# A helical minibinder on the strands of an Hsp90 activator homologue

The surface covered by this binder was a stretch of β-strands, with exposed hydrophobic side chains bordered by charged loops. It belonged to the Activator of Hsp90 ATPase homologue 1/2-like C-terminal domain-containing protein.

Target sequence: MANDNWVGFAKSPKPDPNLSRLRVEASFDFLLAAEQVFQIVTSAQGLSSWLHKTEKTEVRTSGKIKFLDVAKEFERAVFSLVDIGRRVVINSEIFGEVEISFDKKQQRLDATFTKMVLDADRQELEELFHKCLDDLKTRVGAKS

Starting binder, 63 residues: MSITAYMTPAERREYRRLERRIEELRALMELFKGSPLYPYLDAADADAVVELFALERRVAERN

Folding the sequences together gives this model.
């Protein structure tokens, strides 16, 4: 059998290496002041603690994010939205779209990663996104 | 396979236009680092990147 995707039987063809949407989300309480949470999700030091090592951020809508130690093809990262003290949307080639909303009154944070991923990469990216969210939860929780 | 496989021909042309613009802007930013023009190039690059991600988002939402 020189080349066949499938031989002989009524077995499905091998899946194409398709892109599909990966969505990972978490919701948790935070104990820090909302102003500190905003810094954690927008500053270079803050992002470095849970998302990726970050050299510099321009904290405004359309502001750039400069990650450290990324290949040139993954350098593009921006804040697509900055709603001070309430909501931040990051778009990047590595992490896709990262949306973080938080409510000062309820002290509740919602975070979502959304990215079109290849089937072959799906599990690795899903695990990465869960780790990032676990780190974020640790970073904003349990402090007085 | 990239998300461009799910794009219409018009969307694919716009995606490639944005990619070329970003590459051109980044080449200019390297050439003009330290220049008073650098912030304007940097802002144009950021705007193009935002447009590129917005196009990708529209395609992703449709699929």
């Amino acid at each position: 059998m020189a080349n066949d995707n499938w031989v002989g039987f009524a077995k499905s063809p091998k899946p194409d290496p398709n892109l599909s949407r990966l969505r990972v989300e978490a919701s948790f309480d935070f104990l820090l002041a909302a102003e500190q949470v905003f810094q954690i999700v927008t500053s270079a030091q803050g992002l470095s603690s849970w998302l990726h090592k970050t050299e510099k951020t321009e904290v405004r809508t359309s502001g750039k994010i400069k990650f450290l130690d990324v290949a040139k093809e993954f350098e593009r990262a921006v804040f697509s939205l900055v709603d001070i003290g309430r909501r931040v949307v990051i778009n990047s080639e590595i992490f896709g779209e990262v949306e973080i909303s938080f409510d000062k009154k309820q002290q509740r944070l919602d975070a979502t990663f959304t990215k079109m991923v290849l089937d072959a990469d799906r599990q690795e990216l899903e695990e990465l996104f869960h780790k990032c969210l676990d780190d974020l939860k640790t970073r904003v929780g349990a402090k007085s | 396979m990239s998300i461009t496989a799910y794009m219409t021909p018009a969307e694919r042309r716009e995606y490639r236009r944005l990619e070329r613009r970003i590459e051109e802007l980044r080449a200019l930013m390297e050439l003009f680092k330290g220049s008073p023009l650098y912030p304007y190039l940097d802002a144009a690059d950021a705007d193009a990147v935002v447009e590129l991600f917005a196009l990708e988002r529209r395609v992703a939402e449709r699929n």

All structures and effects here were computed, with each verdict coming from a predicted interface rather than an experiment.

The binder's third helix laid Val49, Val50 and Phe53 around target Val78, while its Asp42 and Asp45 paired with target Lys64. Its second helix faced target Arg76, and its first met target Leu19 and Met116. Each mutant was compared with the template, meaning the best design up to that point. Residues below are the binder's unless assigned to the target.

## The flanks of the site

Following A46M/L52I, predicted binding was reduced. Ala46 had rested against target Lys64, and Leu52 had only grazed target Arg76. The mutant could not be placed reliably, so crowding by the longer methionine was only an inference.

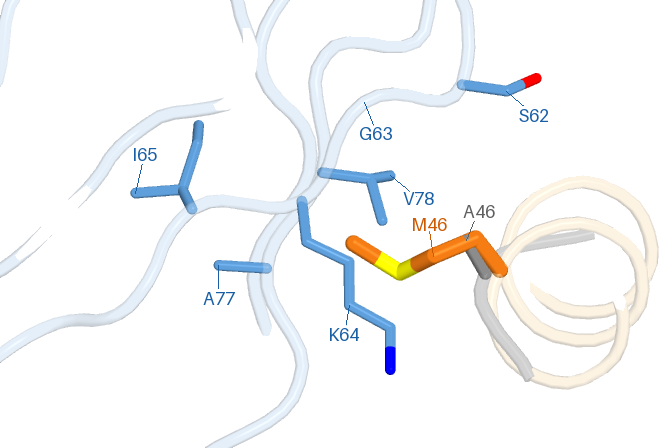
A46M overlaid on the earlier pose, with the old side chain gray, the new one orange and target residues, including Ser62, Lys64 and Val78, blue. Dashes in these pictures mark polar contacts in a single prediction; the text counts only contacts that most of the models share.

Modelled binding after M1Y/I3E/Y6M/V50M was weaker, and no dependable pose emerged. Ile3 had lain against target Leu19 and Met116, Tyr6 had hydrogen-bonded to the backbone of that leucine, and Val50 had met target Ser62 and Val78. A charge on a greasy patch or the missing tyrosine hydroxyl could have contributed.

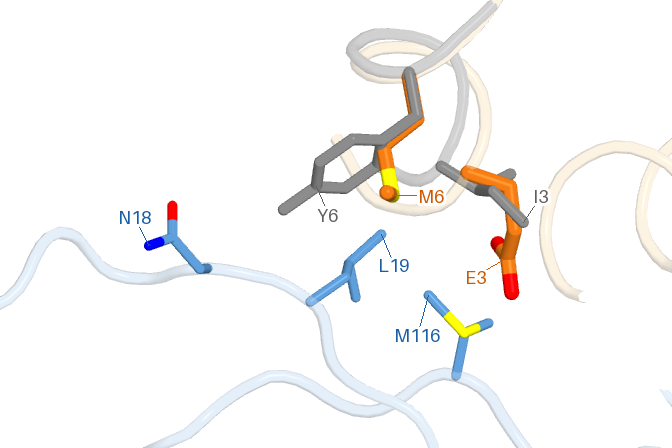
Y6M and I3E overlaid on the earlier pose, with target Asn18, Leu19 and Met116.

Per the model, E19D/R58Q moved binding upward, and this mutant became the template. The shorter Asp19 kept the salt bridge to target Arg76, while position 58 had no lasting contact before or after. Ala60 gained a backbone hydrogen bond to target Arg21, but Arg26 approached the like charge of target Arg76, so the contacts gave no clean explanation.

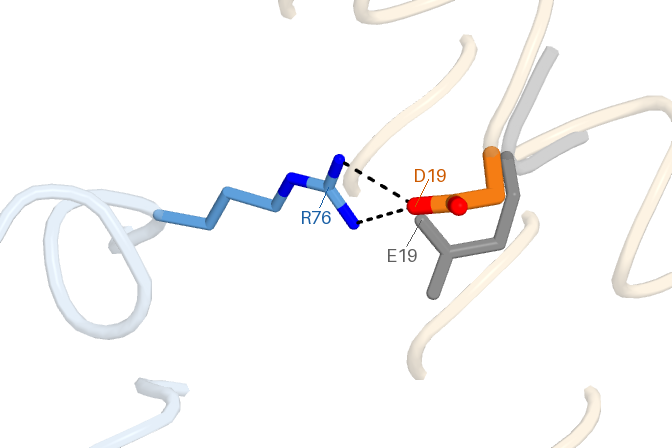
E19D beside target Arg76.

I3L/E30R/D45E/A46D rendered the binder far less sticky in the prediction. Asp45 and Ala46 had both leaned on target Lys64. Another acid might seem attractive beside a lysine, but no credible complex formed, perhaps because position 46 had little room for a carboxylate.

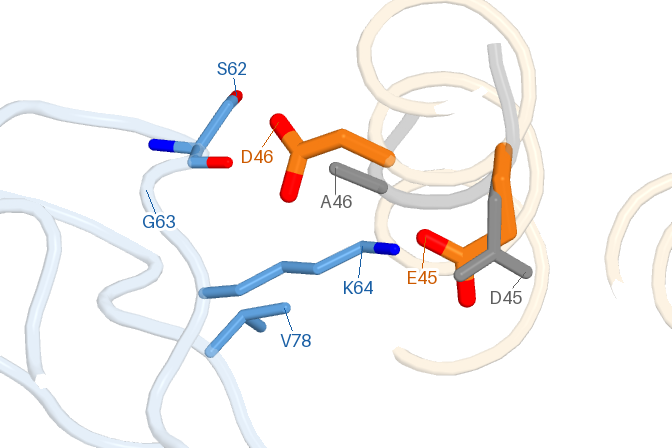
A46D and D45E overlaid on the earlier pose, with target Ser62, Lys64 and Val78.

Predicted engagement by the A60V/N63Q mutant intensified, and both substitutions were kept. Val60 retained alanine's backbone hydrogen bond to target Arg21 and its contact with target Met116, and now also packed against the arginine. Gln63 reached the same methionine, whereas Asn63 had merely brushed the arginine. The larger side chains probably covered this end of the site more fully.

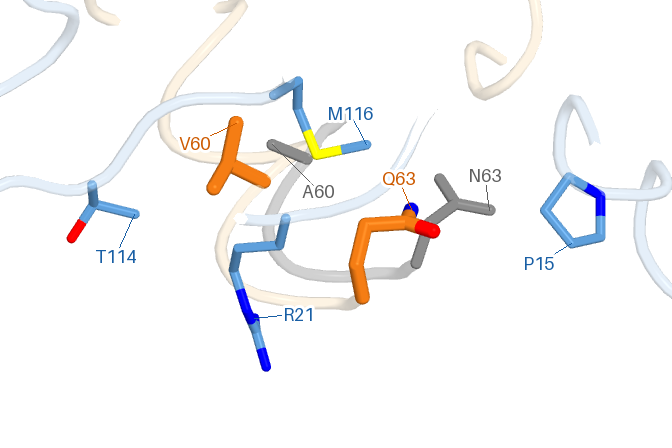
A60V and N63Q with target Pro15, Arg21, Thr114 and Met116.

## Around target Val78 and Lys64

All told, the D45N/F53M mutant was predicted to bind far more weakly. Asp45 had formed a salt bridge with target Lys64, and Phe53 had spanned target Arg76, Val78, Asn91, Ser92 and Glu93. Losing either the charge or the broad ring could explain why the mutant found no settled position.

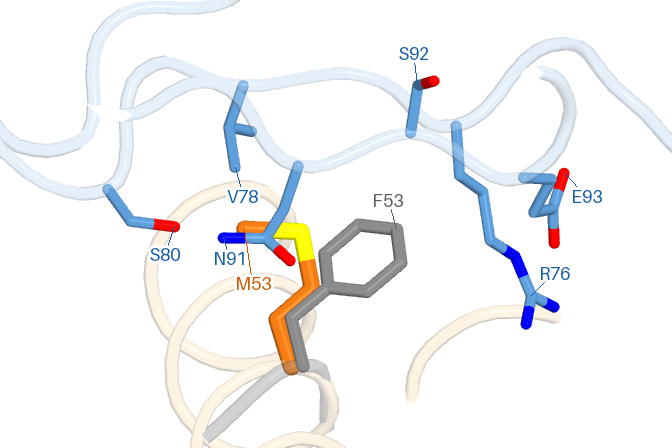
F53M overlaid on the earlier pose, with target Arg76, Val78, Asn91 and Glu93.

Following I22E/V49F, computed binding was greatly reduced. Glu22 kept isoleucine's contact with target Arg76 and added a salt bridge, while Phe49 extended valine's reach from target Arg76 and Val78 to target Lys64. Met1 left target Asp16. The local gains did not explain the loss, though the ring may have been too bulky or position 22 better left nonpolar.

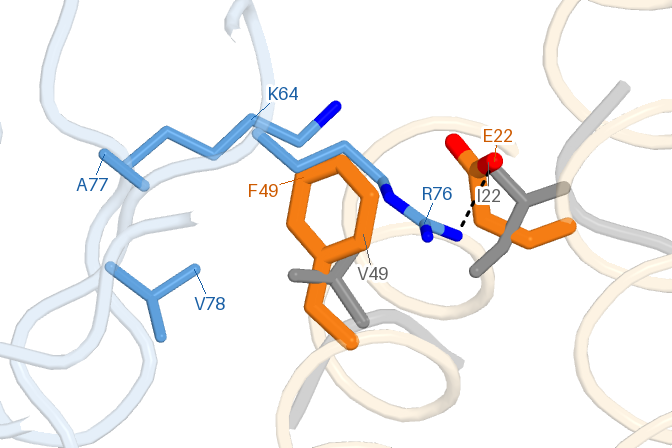
V49F and I22E with target Lys64, Arg76, Ala77 and Val78.

Predicted binding after D42H/A46G was stronger, and the pair entered the template. Asp42 had paired with target Lys64 but sat near the like charge of target Glu58. His42 hydrogen-bonded to that glutamate and packed against both residues, plausibly relieving a repulsion. Gly46 made only glancing contacts, yet may have let the helix settle: Asp47 gained a hydrogen bond to target Ser62, and Arg26 to the backbone of target Glu75.

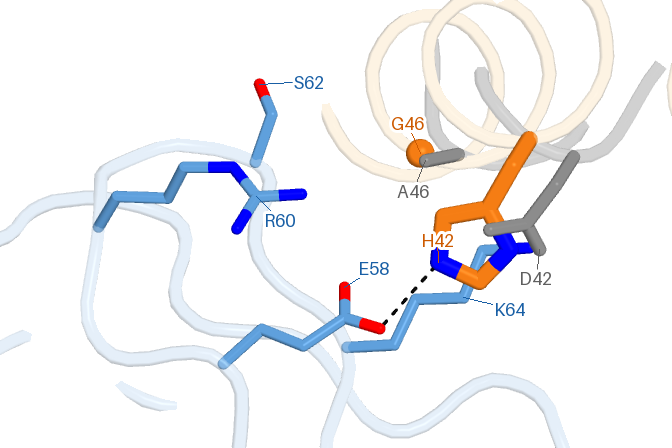
D42H and A46G with target Glu58, Arg60, Ser62 and Lys64.

Per the model, D45E/L52F moved binding sharply downward. Glu45 preserved the salt bridge to target Lys64, and Phe52, like leucine, hardly reached the target. Phe53 gained contact with target Glu93, but Val49 lost target Arg76 and Arg26 lost its bond to target Glu75. This suggested altered seating, since the substituted positions themselves explained little.

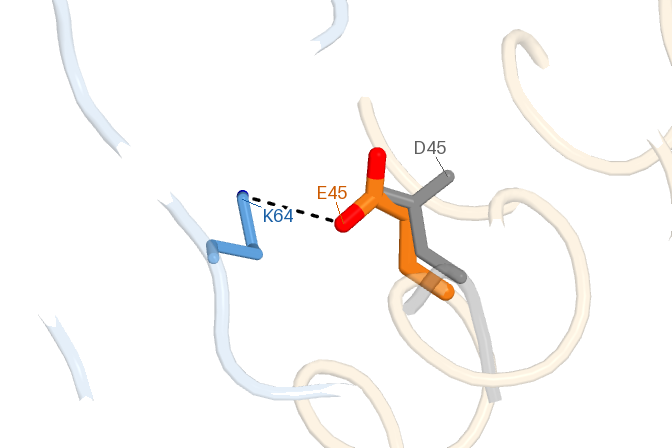
D45E beside target Lys64.

I22V/H42Q left the binder much less sticky in the model, without a trustworthy pose. Ile22 had packed against target Arg76, and His42 against target Glu58 and Lys64. Valine is shorter, and glutamine can hydrogen-bond but has no ring, so packing may have suffered at either place.

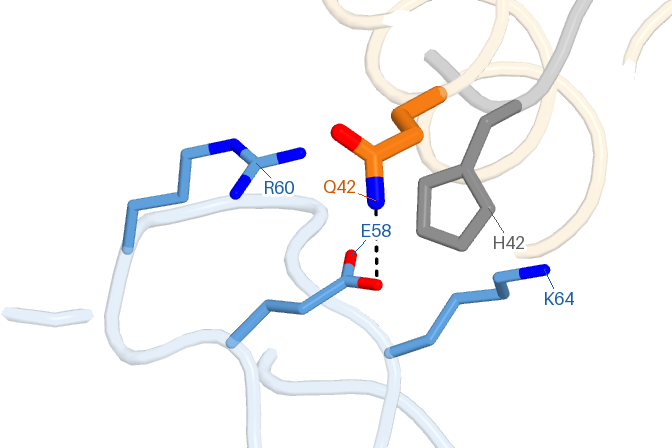
H42Q with target Glu58, Arg60 and Lys64.

Computed engagement by the M1Y/A5M/E23D/F53M mutant waned severely, and its placement was uncertain. Met1 had touched target Leu118, while Ala5 and Glu23 had been peripheral. The central Phe53 ring was again a likely loss, although it was never changed alone.

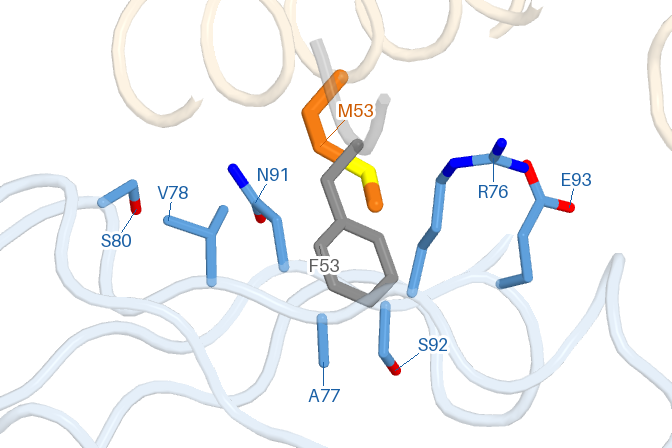
F53M with target Arg76, Val78, Ser80, Asn91 and Ser92.

## The target's Arg76 loop and Leu19 patch

The I22L/D45S/V49P/Q63F mutant was expected to bind far more weakly overall. Leu22 still met target Arg76, and Phe63 spread from target Met116 onto target Pro15 and Leu19. However, Tyr6 lost its bond to that leucine, Ser45 offered target Lys64 a hydrogen bond in place of a salt bridge, and Pro49 retained only target Val78. Proline probably strained the helix too.

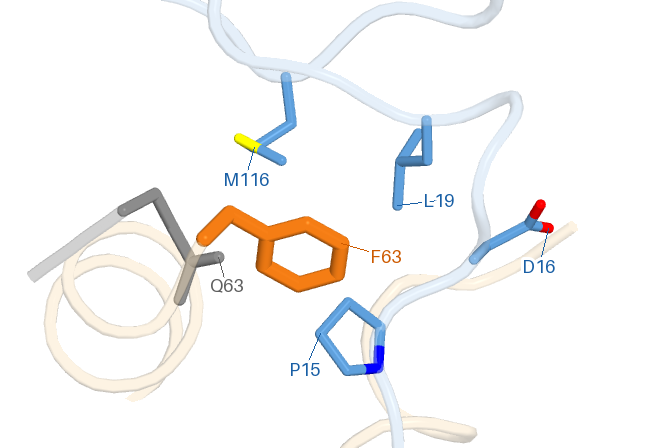
Q63F with target Pro15, Asp16, Leu19 and Met116.

Following R26H/D45V/L52F/E61R, predicted binding fell steeply. The salt bridges from Asp45 to target Lys64 and from Glu61 to target Arg23 disappeared. The binder shifted, His26 and Val45 settled on target Phe74, and His42 no longer packed against target Glu58. The acids may have helped hold the helix in register.

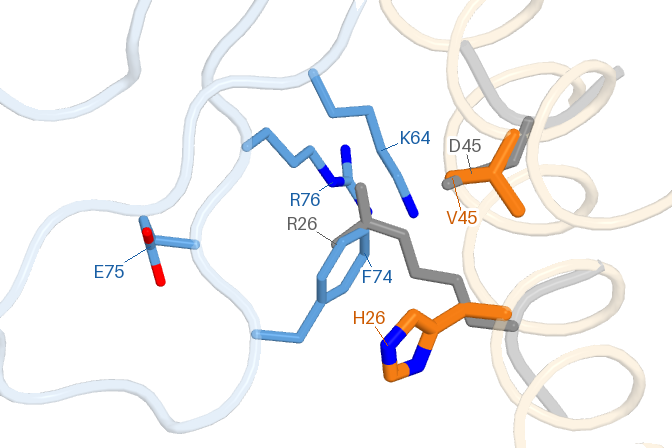
R26H and D45V with target Lys64, Phe74, Glu75 and Arg76.

Modelled binding after M1P/Y6N/D19F/I22L was far weaker, with no reliable pose. Tyr6 had hydrogen-bonded to the target backbone at Asp16 and Leu19 while covering target Leu19 and Met116, a reach that asparagine was unlikely to match. Phe19 also removed an acidic partner of target Arg76.

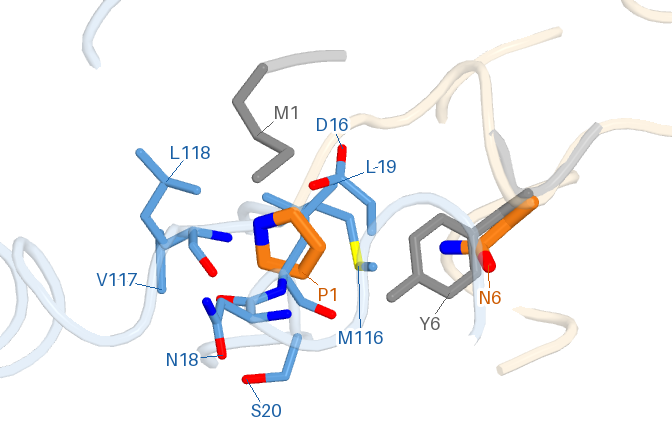
Y6N and M1P overlaid on the earlier pose, with target Asp16, Leu19, Met116 and Leu118.

In the model, D47V/V50Y/R57Y/V60I sent binding far downward. The binder adopted a different pose: Tyr50 lay on target Pro15, Leu19 and Leu118, Tyr57 on target Lys14, and Ile60 on target Trp6. Gone were the hydrogen bond from Asp47 to target Ser62 and the salt bridge from Arg57 to target Glu97. Tyrosine may also have been too large for Val50's old place.

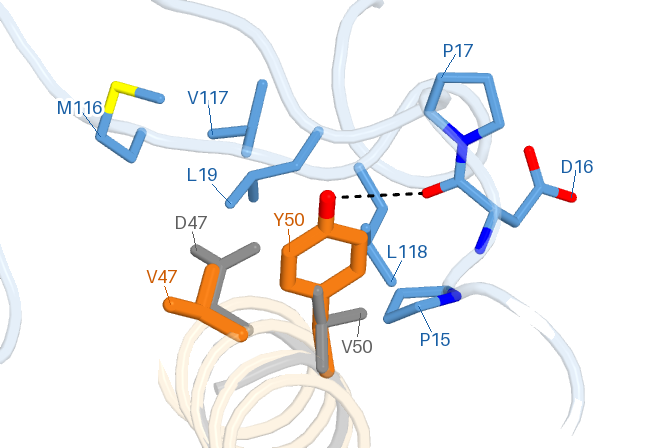
V50Y and D47V with target Pro15, Leu19, Met116 and Leu118, the old binder overlaid on the new pose.

## Along the binder's third helix

V49L/E56I made the binder stickier in the prediction, and both were carried forward. Leu49 kept valine's contacts with target Arg76 and Val78 and added target Lys64. Phenylalanine had reached the same residues, so leucine's smaller, more flexible shape may have mattered. Position 56 stayed off the target, though an indirect contribution remained possible, and Tyr6 lost contact with target Met116.

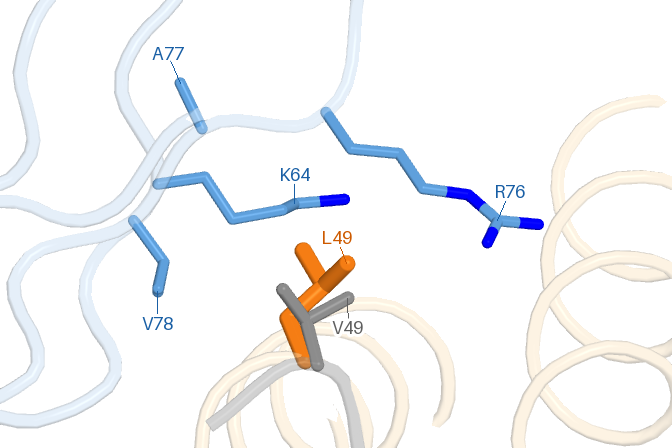
V49L with target Lys64, Arg76, Ala77 and Val78.

Predicted engagement by the Y6Q/V50T mutant waned. Gln6 still touched target Leu19 but lost the bond to its backbone. Thr50 hydrogen-bonded to target Ser62, giving up valine's packing against that serine and target Val78. The new polar contact apparently did not repay these losses.

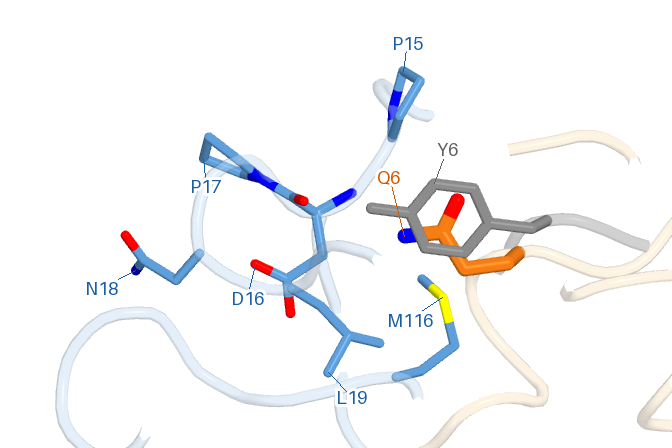
Y6Q with target Asp16, Leu19 and Met116.

All told, the S2T/F53E/V60I/E61R mutant was computed to bind far more weakly and could not be placed with confidence. Glu53 put a charge where the ring had covered target Val78, and Arg61 reversed the charge that had paired with target Arg23. Either could have been costly.

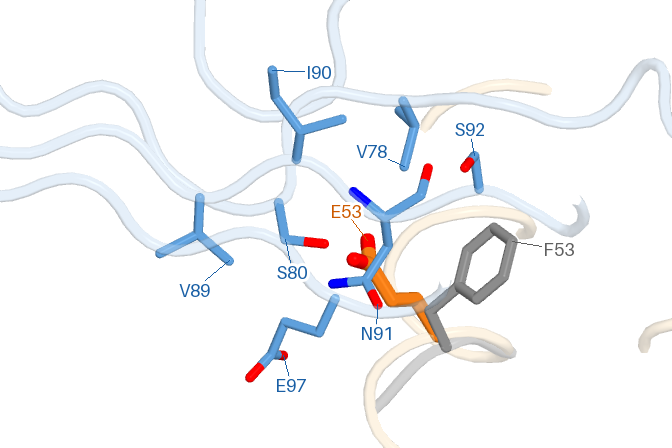
F53E overlaid on the earlier pose, with target Val78, Asn91, Ser92 and Glu97.

Following M29E/D45E/L52F/R57N, predicted binding was enhanced, and all four were kept. Asn57 exchanged arginine's salt bridge to target Glu97 for hydrogen bonds to target Asn91 and Glu97. Glu45 still paired with target Lys64, while positions 29 and 52 remained marginal. Tyr6 regained target Met116, and Asp19 added a backbone hydrogen bond to target Arg76. Because D45E/L52F had fared badly on an earlier template, its effect seemed to depend on the accompanying substitutions or the intervening V49L/E56I.

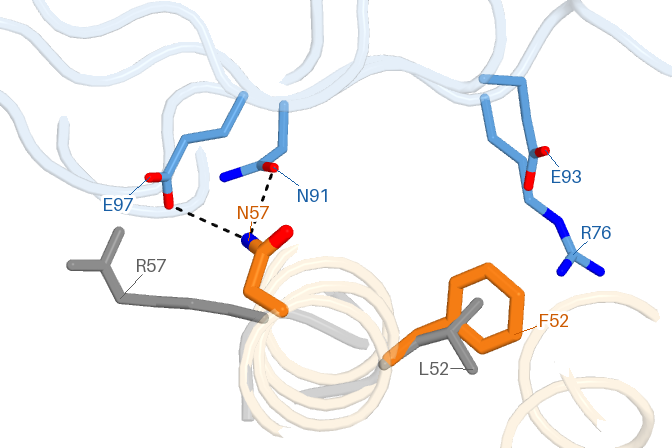
R57N and L52F with target Arg76, Asn91, Glu93 and Glu97.

## The whole interface

That last mutant was the best design, predicted to bind far better than the start and with a confidently modelled interface. It carried E19D/M29E/D42H/D45E/A46G/V49L/L52F/E56I/R57N/R58Q/A60V/N63Q.

Final sequence: MSITAYMTPAERREYRRLDRRIEELRALEELFKGSPLYPYLHAAEGDALVEFFALINQVVERQ

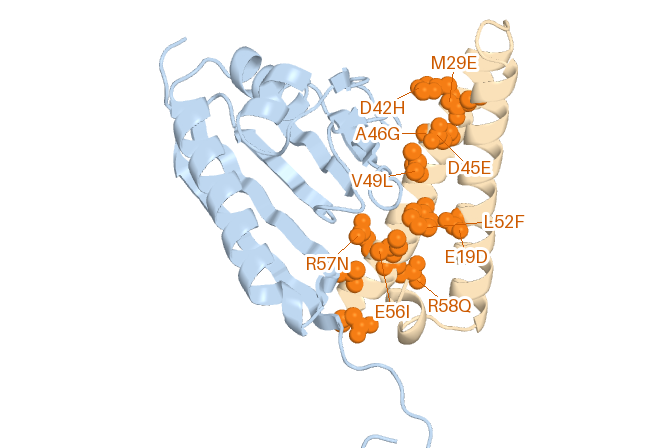
The final complex, with the target pale blue, the binder pale orange and side chains that differ from the start as orange spheres.

Substitutions always came in groups, so preferences at single positions remained inferences. The predictions favored a hydrophobic center of Leu49, Val50 and Phe53 over target Val78, with a very small residue at 46. At one end they favored Tyr6 bonding to the target backbone, with Ile3, Val60 and Gln63 around target Met116.

Around the center they favored matched polar partners: acids at 19, 45 and 61 for target Arg76, Lys64 and Arg23 respectively, and hydrogen bonds from His42 to target Glu58, Asp47 to target Ser62, and Asn57 to target Asn91 and Glu97. They disfavored mutants that replaced Tyr6, Ile22 or Phe53, removed those acids, enlarged positions 46 or 50, or put phenylalanine or proline at 49.